# Side-chain swaps in a nanobody against a plant Rieske protein

The target was a Rieske domain-containing protein from flowering plants (Mesangiospermae), possibly a single domain of it. The site comprised strands and loops near its N-terminus, nearby aromatic residues, and a later strand-and-loop segment.

Target sequence: MQGDPTYLVVENDKTLATYGINAVCTHLGCVVPWNKAENKFLCPCHGSQYNYQGKVVRGPAPLSLALAHADIDEGKVIFVPWAETDFRTGDAPWWS

Starting nanobody (VHH): EVQLVESGGGLVEAGGSLRLSCVASGLTSNTALMAWFRQVPGQEREFVSHIRWSGGSTYYADSVKGRFTISRDNAKNAMYLQMNELKPDDTAVYYCAALRLVATLPSGEIYILFWGQGTQVTVSS

Computed backbone of the complex, before any changes:
Amino acid sequence: MQGDPTYLVVENDKTLATYGINAVCTHLGCVVPWNKAENKFLCPCHGSQYNYQGKVVRGPAPLSLALAHADIDEGKVIFVPWAETDFRTGDAPWWS
Amino acid sequence: EVQLVESGGGLVEAGGSLRLSCVASGLTSNTALMAWFRQVPGQEREFVSHIRWSGGSTYYADSVKGRFTISRDNAKNAMYLQMNELKPDDTAVYYCAALRLVATLPSGEIYILFWGQGTQVTVSS
């Protein structure tokens, strides 16, 4: 969390809050940049792909990028682990 | 691509003032806001203040409201934090941060947060 590269996603749909996605690939830990041509996070190490919410859509990464709560406008930026159901998969969060 | 360099830290007596500077290289229209955070060893980084790059609106943590003023200078591509009435509790490493737009999609926007290297502020009693 502290020092990990983190993307912030701001959804246009007001039913979703702003959230963070840990940019560390779930395969072997490469940092995953955004690829503008593919509109995906595309890991340069082994080709894992994640959609804009950080959901894994192509291996070898086995798991979606970890979610975090984030809010810059509330007087602090805290990346608190997302403990709720992973809205991307319907499963419990693998990261905790 | 974006590099943030803080300066202006130092040792100051309680009640004194300091002005921190953050100079950004490579900063463009993609910057949504810039911010100051601070960190005491062993604690998480604490938000201090931000300024939106467009429109210039500002926001402050309650602990610094009324004592600190954030500002910017577009000509110098710089952000400042004027810190008045400093207290020992303000002692920390102060970090400049910038939030840059990475992508605009029909569903939303994606940003990345960049950090500077930090500048030490020490307030003696």

Numbering is sequential along each chain rather than by an antibody scheme. However plausible, the structures and binding effects described here were computed, not measured. Each candidate was made by swapping binder residues in the incumbent, the best design so far.

## Leucine 99 to isoleucine, valine 102 to tyrosine, tyrosine 111 to lysine

In the binder's CDR3 loop, Leu99 touched target Leu8, and Val102 touched target Tyr7 and Trp34. Binder Tyr111 paired backbones with target Leu8 and rested on Val10. If tested, this candidate should come out far behind the incumbent. No reliable binding pose emerged. Crowding at 102 or losing the ring at 111 may have contributed, but the swaps were not separated.

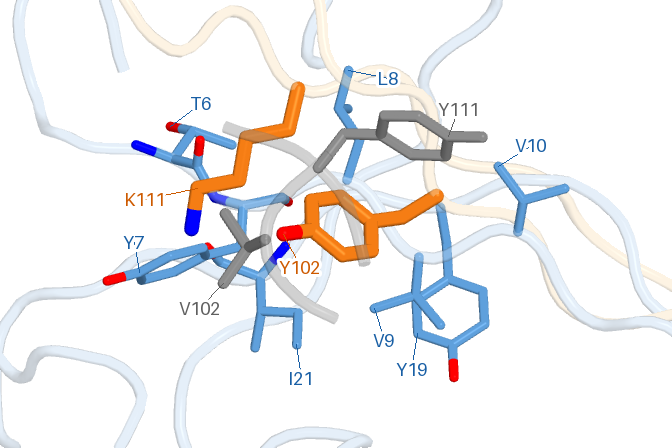
Valine 102 to tyrosine and tyrosine 111 to lysine, laid onto the earlier pose near target Tyr7, Leu8 and Val10, with old side chains gray, new ones orange and target residues blue. Only one of the repeated predictions is pictured each time, with dashes for its possible hydrogen bonds; the description keeps to bonds found in a majority of the models.

## Alanine 32 to leucine, glutamate 109 to serine

Binder Ala32, in CDR1, had no lasting contact, while Glu109 in CDR3 hydrogen-bonded to target Val10, backbone to backbone. The predicted call: no real difference, so the incumbent stayed. Leu32 found no partner and Ser109 kept the bond, which presumably did not need a particular side chain.

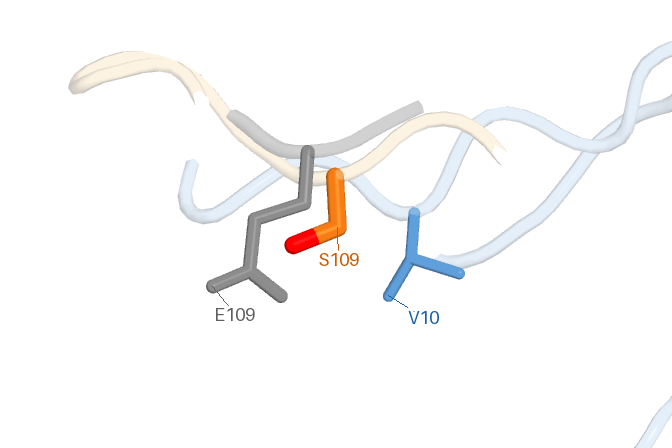
Glutamate 109 to serine, beside target Val10.

## Asparagine 30 to serine, alanine 32 to lysine, serine 107 to glycine

Binder Asn30 and Ala32 lacked stable contacts; Ser107 in CDR3 paired backbones with target Asn12 and leaned on target Tyr52. For predicted binding, these swaps were roughly neutral, and none was kept. The CDR1 positions stayed unengaged. Gly107 held the bond but lost the tyrosine contact, suggesting that serine's packing added little.

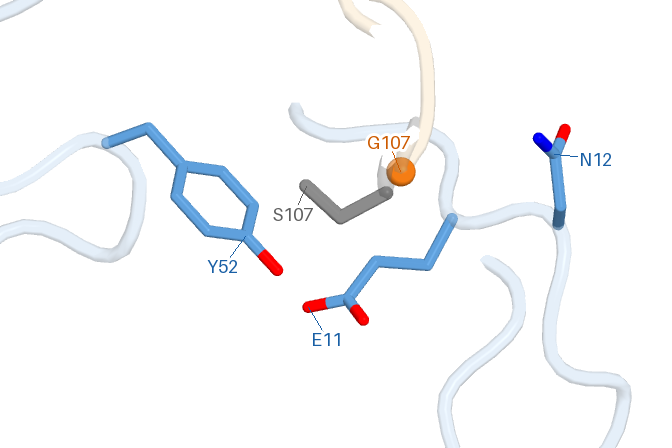
Serine 107 to glycine, near target Glu11, Asn12 and Tyr52.

## Isoleucine 110 to threonine

Binder Ile110, in CDR3, nestled among target Tyr7, Trp34, Phe41 and Tyr52. This candidate's modelled affinity seemed far lower than the incumbent's. It had no dependable pose. Threonine is branched like isoleucine but smaller and polar, so it probably underfilled this aromatic pocket and introduced a hydroxyl that was costly to bury.

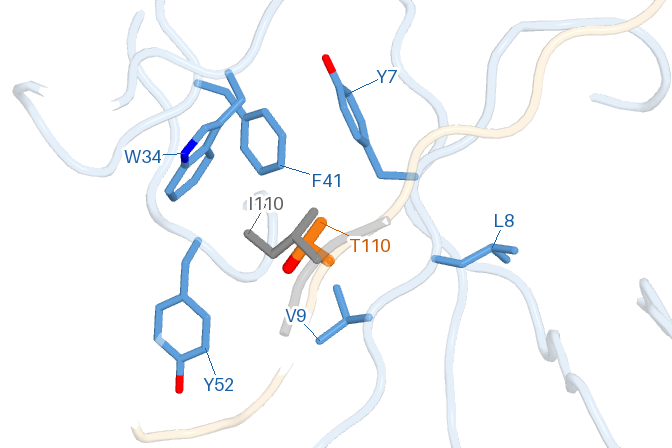
Isoleucine 110 to threonine, among target Tyr7, Trp34, Phe41 and Tyr52.

## Leucine 99 to tyrosine, alanine 103 to threonine, leucine 105 to tyrosine

In CDR3, Leu99 met target Leu8, Ala103 met target Trp34, and Leu105 met target Trp34 and Tyr52. In a test, this combination would be expected to trail the incumbent badly. The binder could not be placed reliably. Every swap added bulk and a hydroxyl, perhaps too much for these closely fitted surfaces.

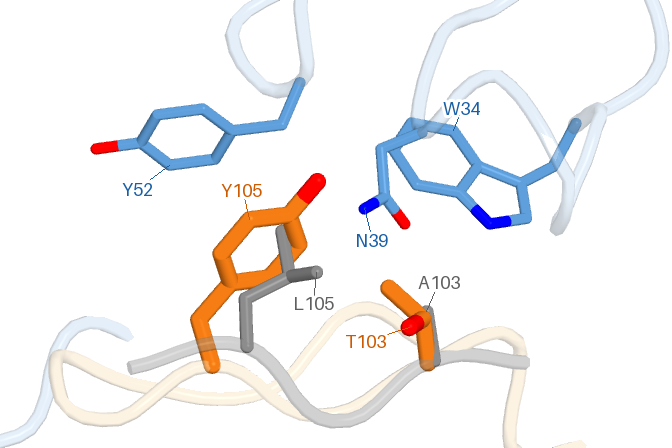
Leucine 105 to tyrosine and alanine 103 to threonine, near target Trp34, Asn39 and Tyr52.

## Tyrosine 59 to histidine, isoleucine 110 to proline

Binder Tyr59, in CDR2, lay against target Glu74 and Gly75, while binder Ile110 occupied the aromatic pocket. The computed call: far worse. No convincing pose formed. Proline plausibly filled the pocket poorly and distorted the paired strand, though histidine may also have cost something.

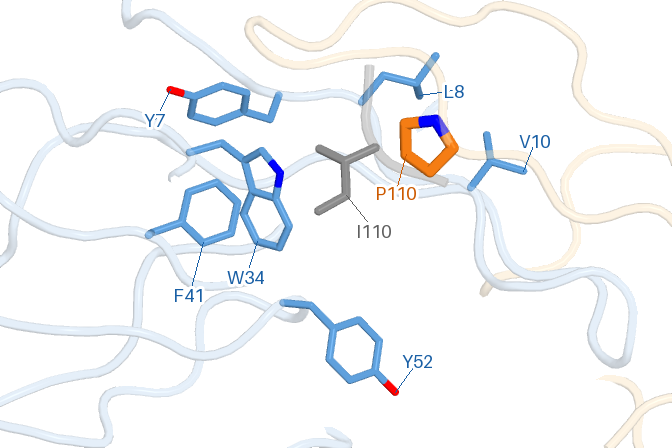
Isoleucine 110 to proline, among target Tyr7, Trp34, Phe41 and Tyr52.

## Arginine 52 to tyrosine, glutamate 109 to valine

Binder Arg52, in CDR2, had no persistent contact, and Glu109 paired backbones with target Val10. As far as predicted binding went, the pair was beneficial, and it entered the incumbent. Contacts did not explain the gain: binder Tyr52 had no steady partner in this model, and Val109 kept the same bond. Valine's preference for strand conformations may have helped.

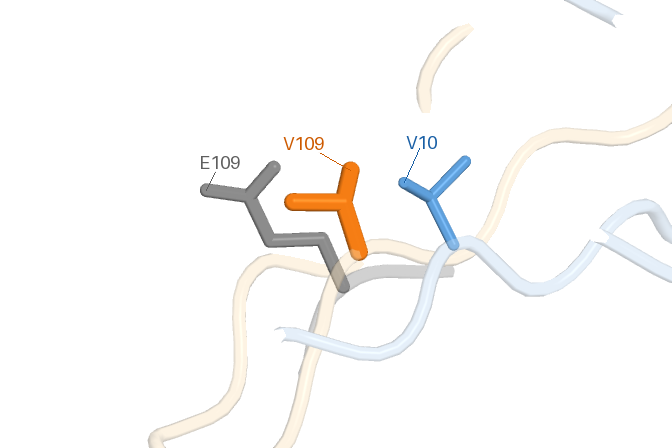
Glutamate 109 to valine, beside target Val10.

## Alanine 32 to lysine, valine 102 to threonine, serine 107 to glutamine

Binder Ala32 was unengaged, Val102 touched target Tyr7 and Trp34, and Ser107 contacted target Asn12 and Tyr52. Predicted affinity appeared far higher than the incumbent's, and all three swaps were carried forward.

Lys32 grazed target Asp73, Thr102 retained only target Trp34, and Gln107 preserved serine's contacts. Elsewhere, binder Leu33 and framework Phe37 reached target Ile72, Phe37 also gained target Phe79, and binder Phe47 left target Lys76. Better seating on this hydrophobic patch was a likely reason, though no single swap could be credited. Lys32 had also appeared in a neutral candidate.

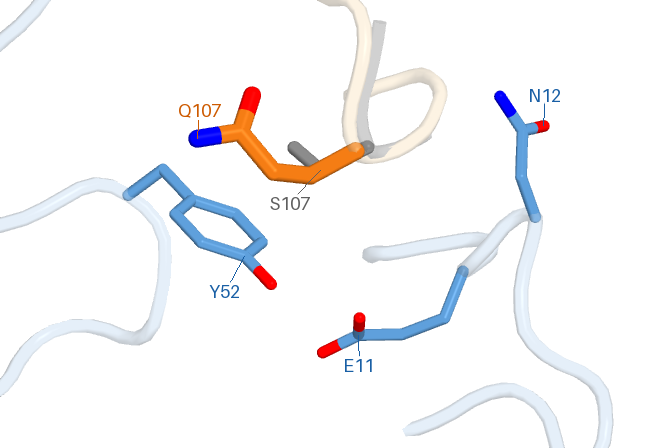
Serine 107 to glutamine, near target Glu11, Asn12 and Tyr52.

## Serine 29 to glutamate, valine 109 to proline, tyrosine 111 to phenylalanine

Binder Ser29, in CDR1, had no regular partner. Val109 bonded to target Val10, while Tyr111 bonded to target Leu8 and covered Val10. If tested, this candidate should finish far behind the incumbent. Glu29 stayed free and both backbone bonds survived. Pro109 now pressed on target Val10, but Phe111 no longer did. Despite added contacts elsewhere, binder Leu33 and Phe37 lost their recent gains, possibly because the altered strand seated the binder differently.

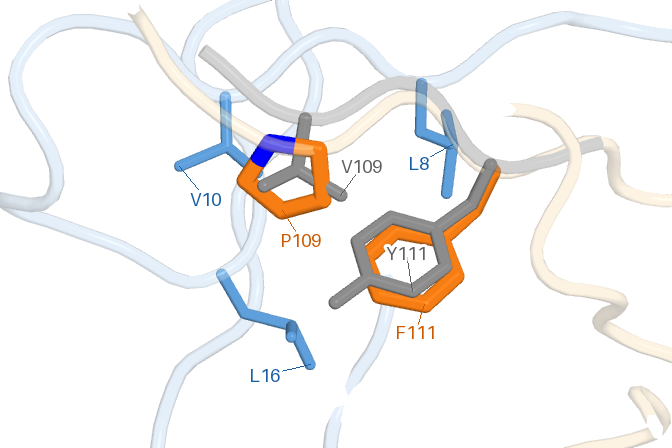
Tyrosine 111 to phenylalanine and valine 109 to proline, near target Leu8, Val10 and Leu16.

## Glycine 55 to aspartate

Binder Gly55, in CDR2, made no sustained contact. The predicted call: better, making this the new incumbent. Asp55 made none either, so the contacts left the improvement unexplained.

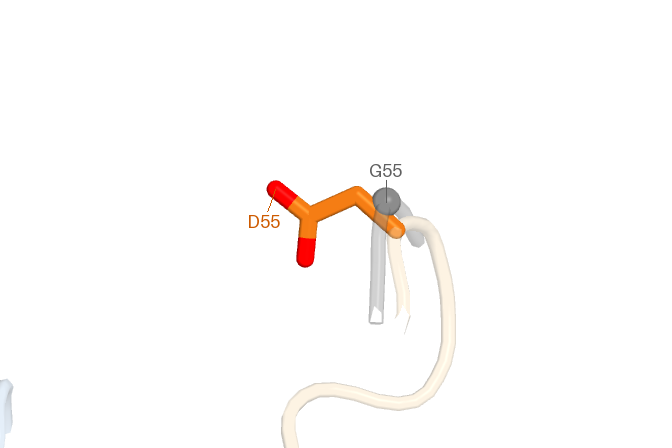
Glycine 55 to aspartate, with no target residue close enough to draw.

## Leucine 33 to phenylalanine, glycine 108 to glutamate, leucine 113 to phenylalanine

Binder Leu33, in CDR1, touched target Ile72. In CDR3, Gly108 brushed target Val10, Glu11 and Asn12, while Leu113 paired backbones with target Thr6 and sat against Ile72 and Phe79. For modelled binding, these swaps were highly detrimental. Phe33 kept its partner, but Glu108 had none and Phe113 only skimmed target Gly75. The pose shifted, and binder Phe37 lost target Ile72, Val77 and Phe79. The added bulk probably did not fit.

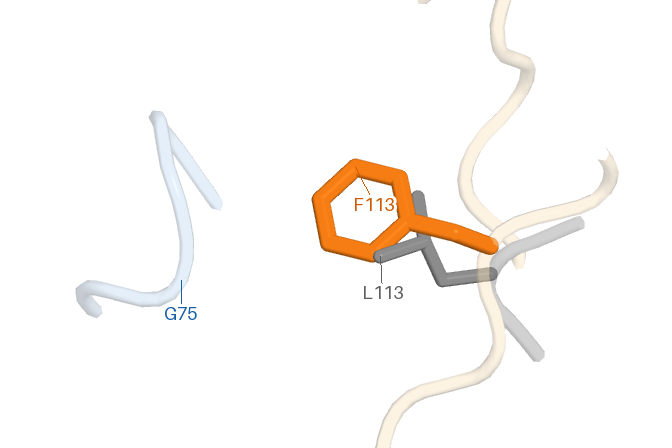
Leucine 113 to phenylalanine near target Gly75, with the old binder laid onto the new pose.

## Leucine 113 to isoleucine

Binder Leu113 linked the backbone of target Thr6 with the patch at Ile72 and Phe79. Computed affinity seemed lower than the incumbent's. Ile113 kept the bond and target Phe79 but traded Ile72 for packing against Thr6. Binder Phe47 lost target Gly75, and binder His50 lost target Ile72. Branching nearer the backbone likely reduced the side chain's reach across the patch.

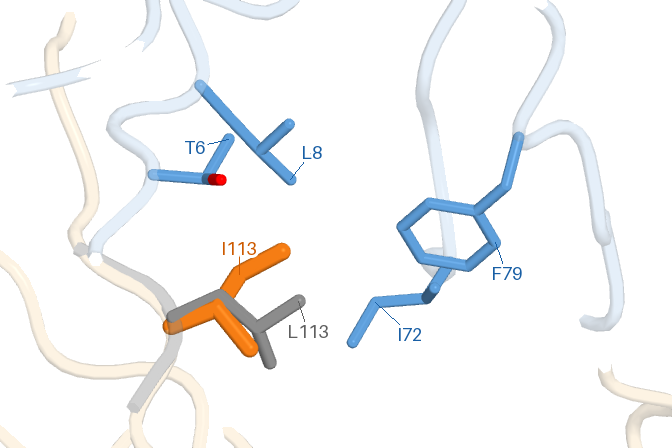
Leucine 113 to isoleucine, near target Thr6, Ile72 and Phe79.

## Tyrosine 59 to histidine, glycine 108 to asparagine

Binder Tyr59 covered target Glu74 and Gly75; binder Gly108 lightly met target Val10 through Asn12. If tested, the pair should fall far short of the incumbent. His59 lost its hold on the loop. Asn108 contacted target Val9, Glu11 and Tyr52, while binder Ile110 lost that tyrosine and binder His50 lost target Ile72. Asparagine may have displaced better packing, and histidine may have been too short.

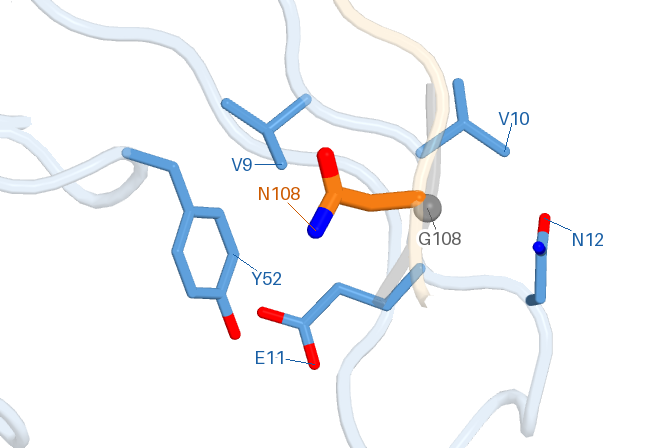
Glycine 108 to asparagine, near target Val9, Glu11 and Tyr52.

## Leucine 33 to aspartate, tyrosine 52 to asparagine, glutamine 107 to valine

Binder Leu33 touched target Ile72. By now, binder Tyr52 hydrogen-bonded to target Asp73 and the backbone of Glu74, also resting against Glu74. Binder Gln107 contacted target Asn12 and Tyr52. The modelled call: far worse. Val107 preserved its contacts, but Asp33 and Asn52 disengaged, and binder Phe37 left the hydrophobic patch. A charge beside that patch and the missing ring were plausible causes.

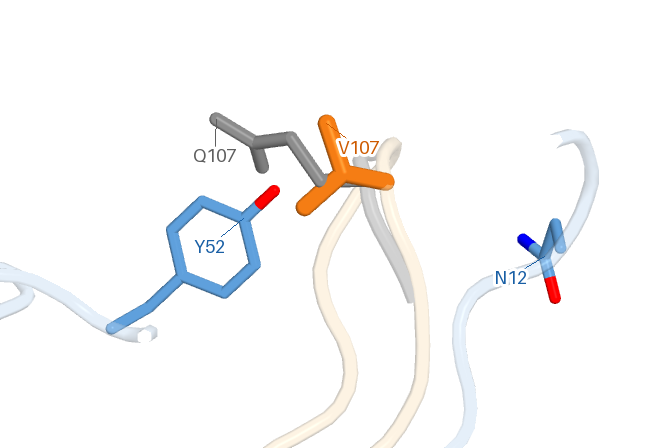
Glutamine 107 to valine, beside target Asn12 and Tyr52.

## Leucine 113 to valine

Binder Leu113 bonded to target Thr6 and spanned Ile72 and Phe79. Where predicted binding was concerned, valine was strongly detrimental. It retained target Thr6 and Phe79 but missed Ile72. Binder His50 also lost target Ile72 and its bond to Gly75, and binder Tyr52 lost its bond to target Glu74. Branched like isoleucine but shorter, valine apparently worsened the same problem of reach.

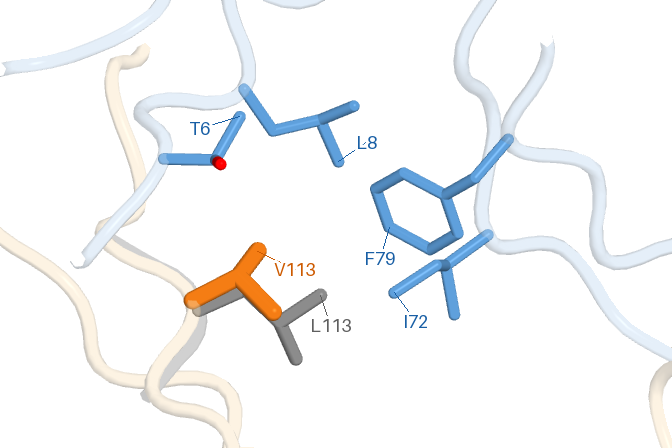
Leucine 113 to valine, near target Thr6, Ile72 and Phe79.

## Tyrosine 59 to tryptophan, valine 109 to leucine

Binder Tyr59 touched target Glu74 and Gly75, and binder Val109 bonded to target Val10. Expected affinity looked far lower than the incumbent's. Leu109 kept the bond, but Trp59 held only target Gly75, against which binder His50 now packed too. Binder Leu33 and Phe37 lost target Ile72, and Phe37 lost target Phe79. Either larger side chain could have unsettled the fit.

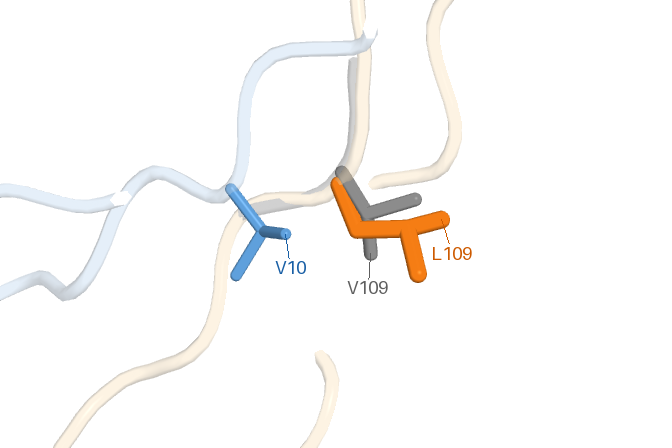
Valine 109 to leucine, beside target Val10.

## Isoleucine 110 to glutamate, tyrosine 111 to glycine

Binder Ile110 filled the aromatic pocket, and Tyr111 engaged target Leu8 and Val10. If tested, this candidate should land far behind the incumbent. No trustworthy pose was found. Glutamate would put a charge among the rings, and flexible glycine probably loosened the strand.

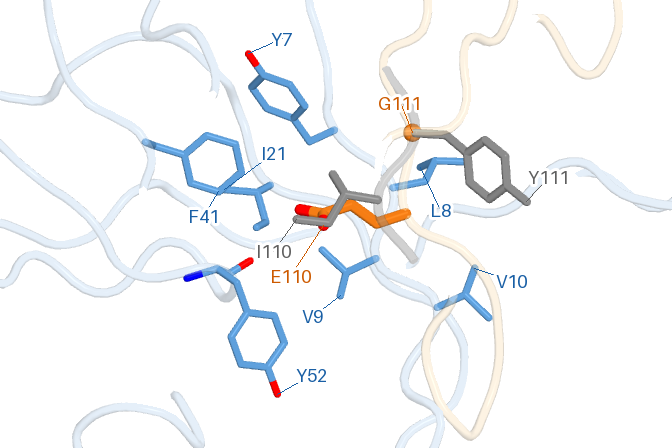
Isoleucine 110 to glutamate and tyrosine 111 to glycine, laid onto the earlier pose near target Tyr7, Val10, Phe41 and Tyr52.

## The resulting design

The best design was the incumbent established by glycine 55 to aspartate. It carried Lys32, Tyr52, Asp55, Thr102, Gln107 and Val109, had a confidently modelled interface, and was predicted to bind far better than the start.

Final sequence: EVQLVESGGGLVEAGGSLRLSCVASGLTSNTKLMAWFRQVPGQEREFVSHIYWSDGSTYYADSVKGRFTISRDNAKNAMYLQMNELKPDDTAVYYCAALRLTATLPQGVIYILFWGQGTQVTVSS

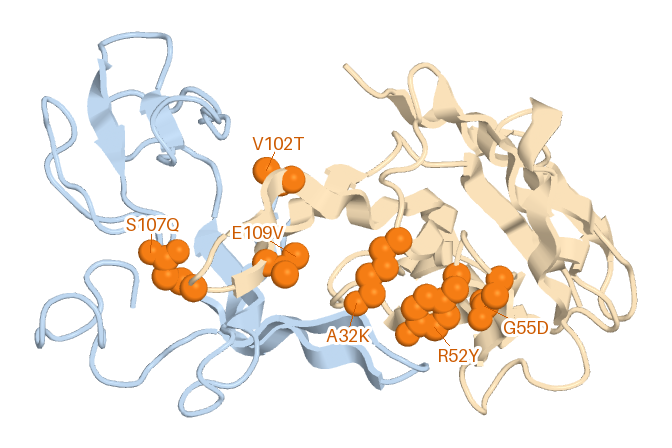
The final complex, with the target pale blue, the binder pale orange and side chains differing from the start as orange spheres.

## What this target wants

The predictions favored a CDR3 whose backbone paired with target Thr6, Leu8, Val10 and Asn12, with binder Ile110 in the aromatic pocket. At binder 113, leucine reached both target Ile72 and Phe79, outperforming isoleucine and especially valine. These side-chain preferences were the clearest, resting on single swaps, as did the unexplained benefit of binder Asp55.

Combined swaps pointed more tentatively to hydrophobic binder Leu33 and Phe37 against the target's Ile72 patch, and to binder tyrosines at 52 and 59 along target Asp73 to Gly75. They also favored keeping binder Gly108 and Tyr111. Binder positions 107 and 109 held their backbone bonds with varied side chains; the best design used glutamine and valine.

The predictions argued against polar residues or proline at binder 110 and branching near the backbone at 113. Less certainly, they disfavored charge at 33, histidine or tryptophan at 59, and extra bulk where CDR3 already fitted closely.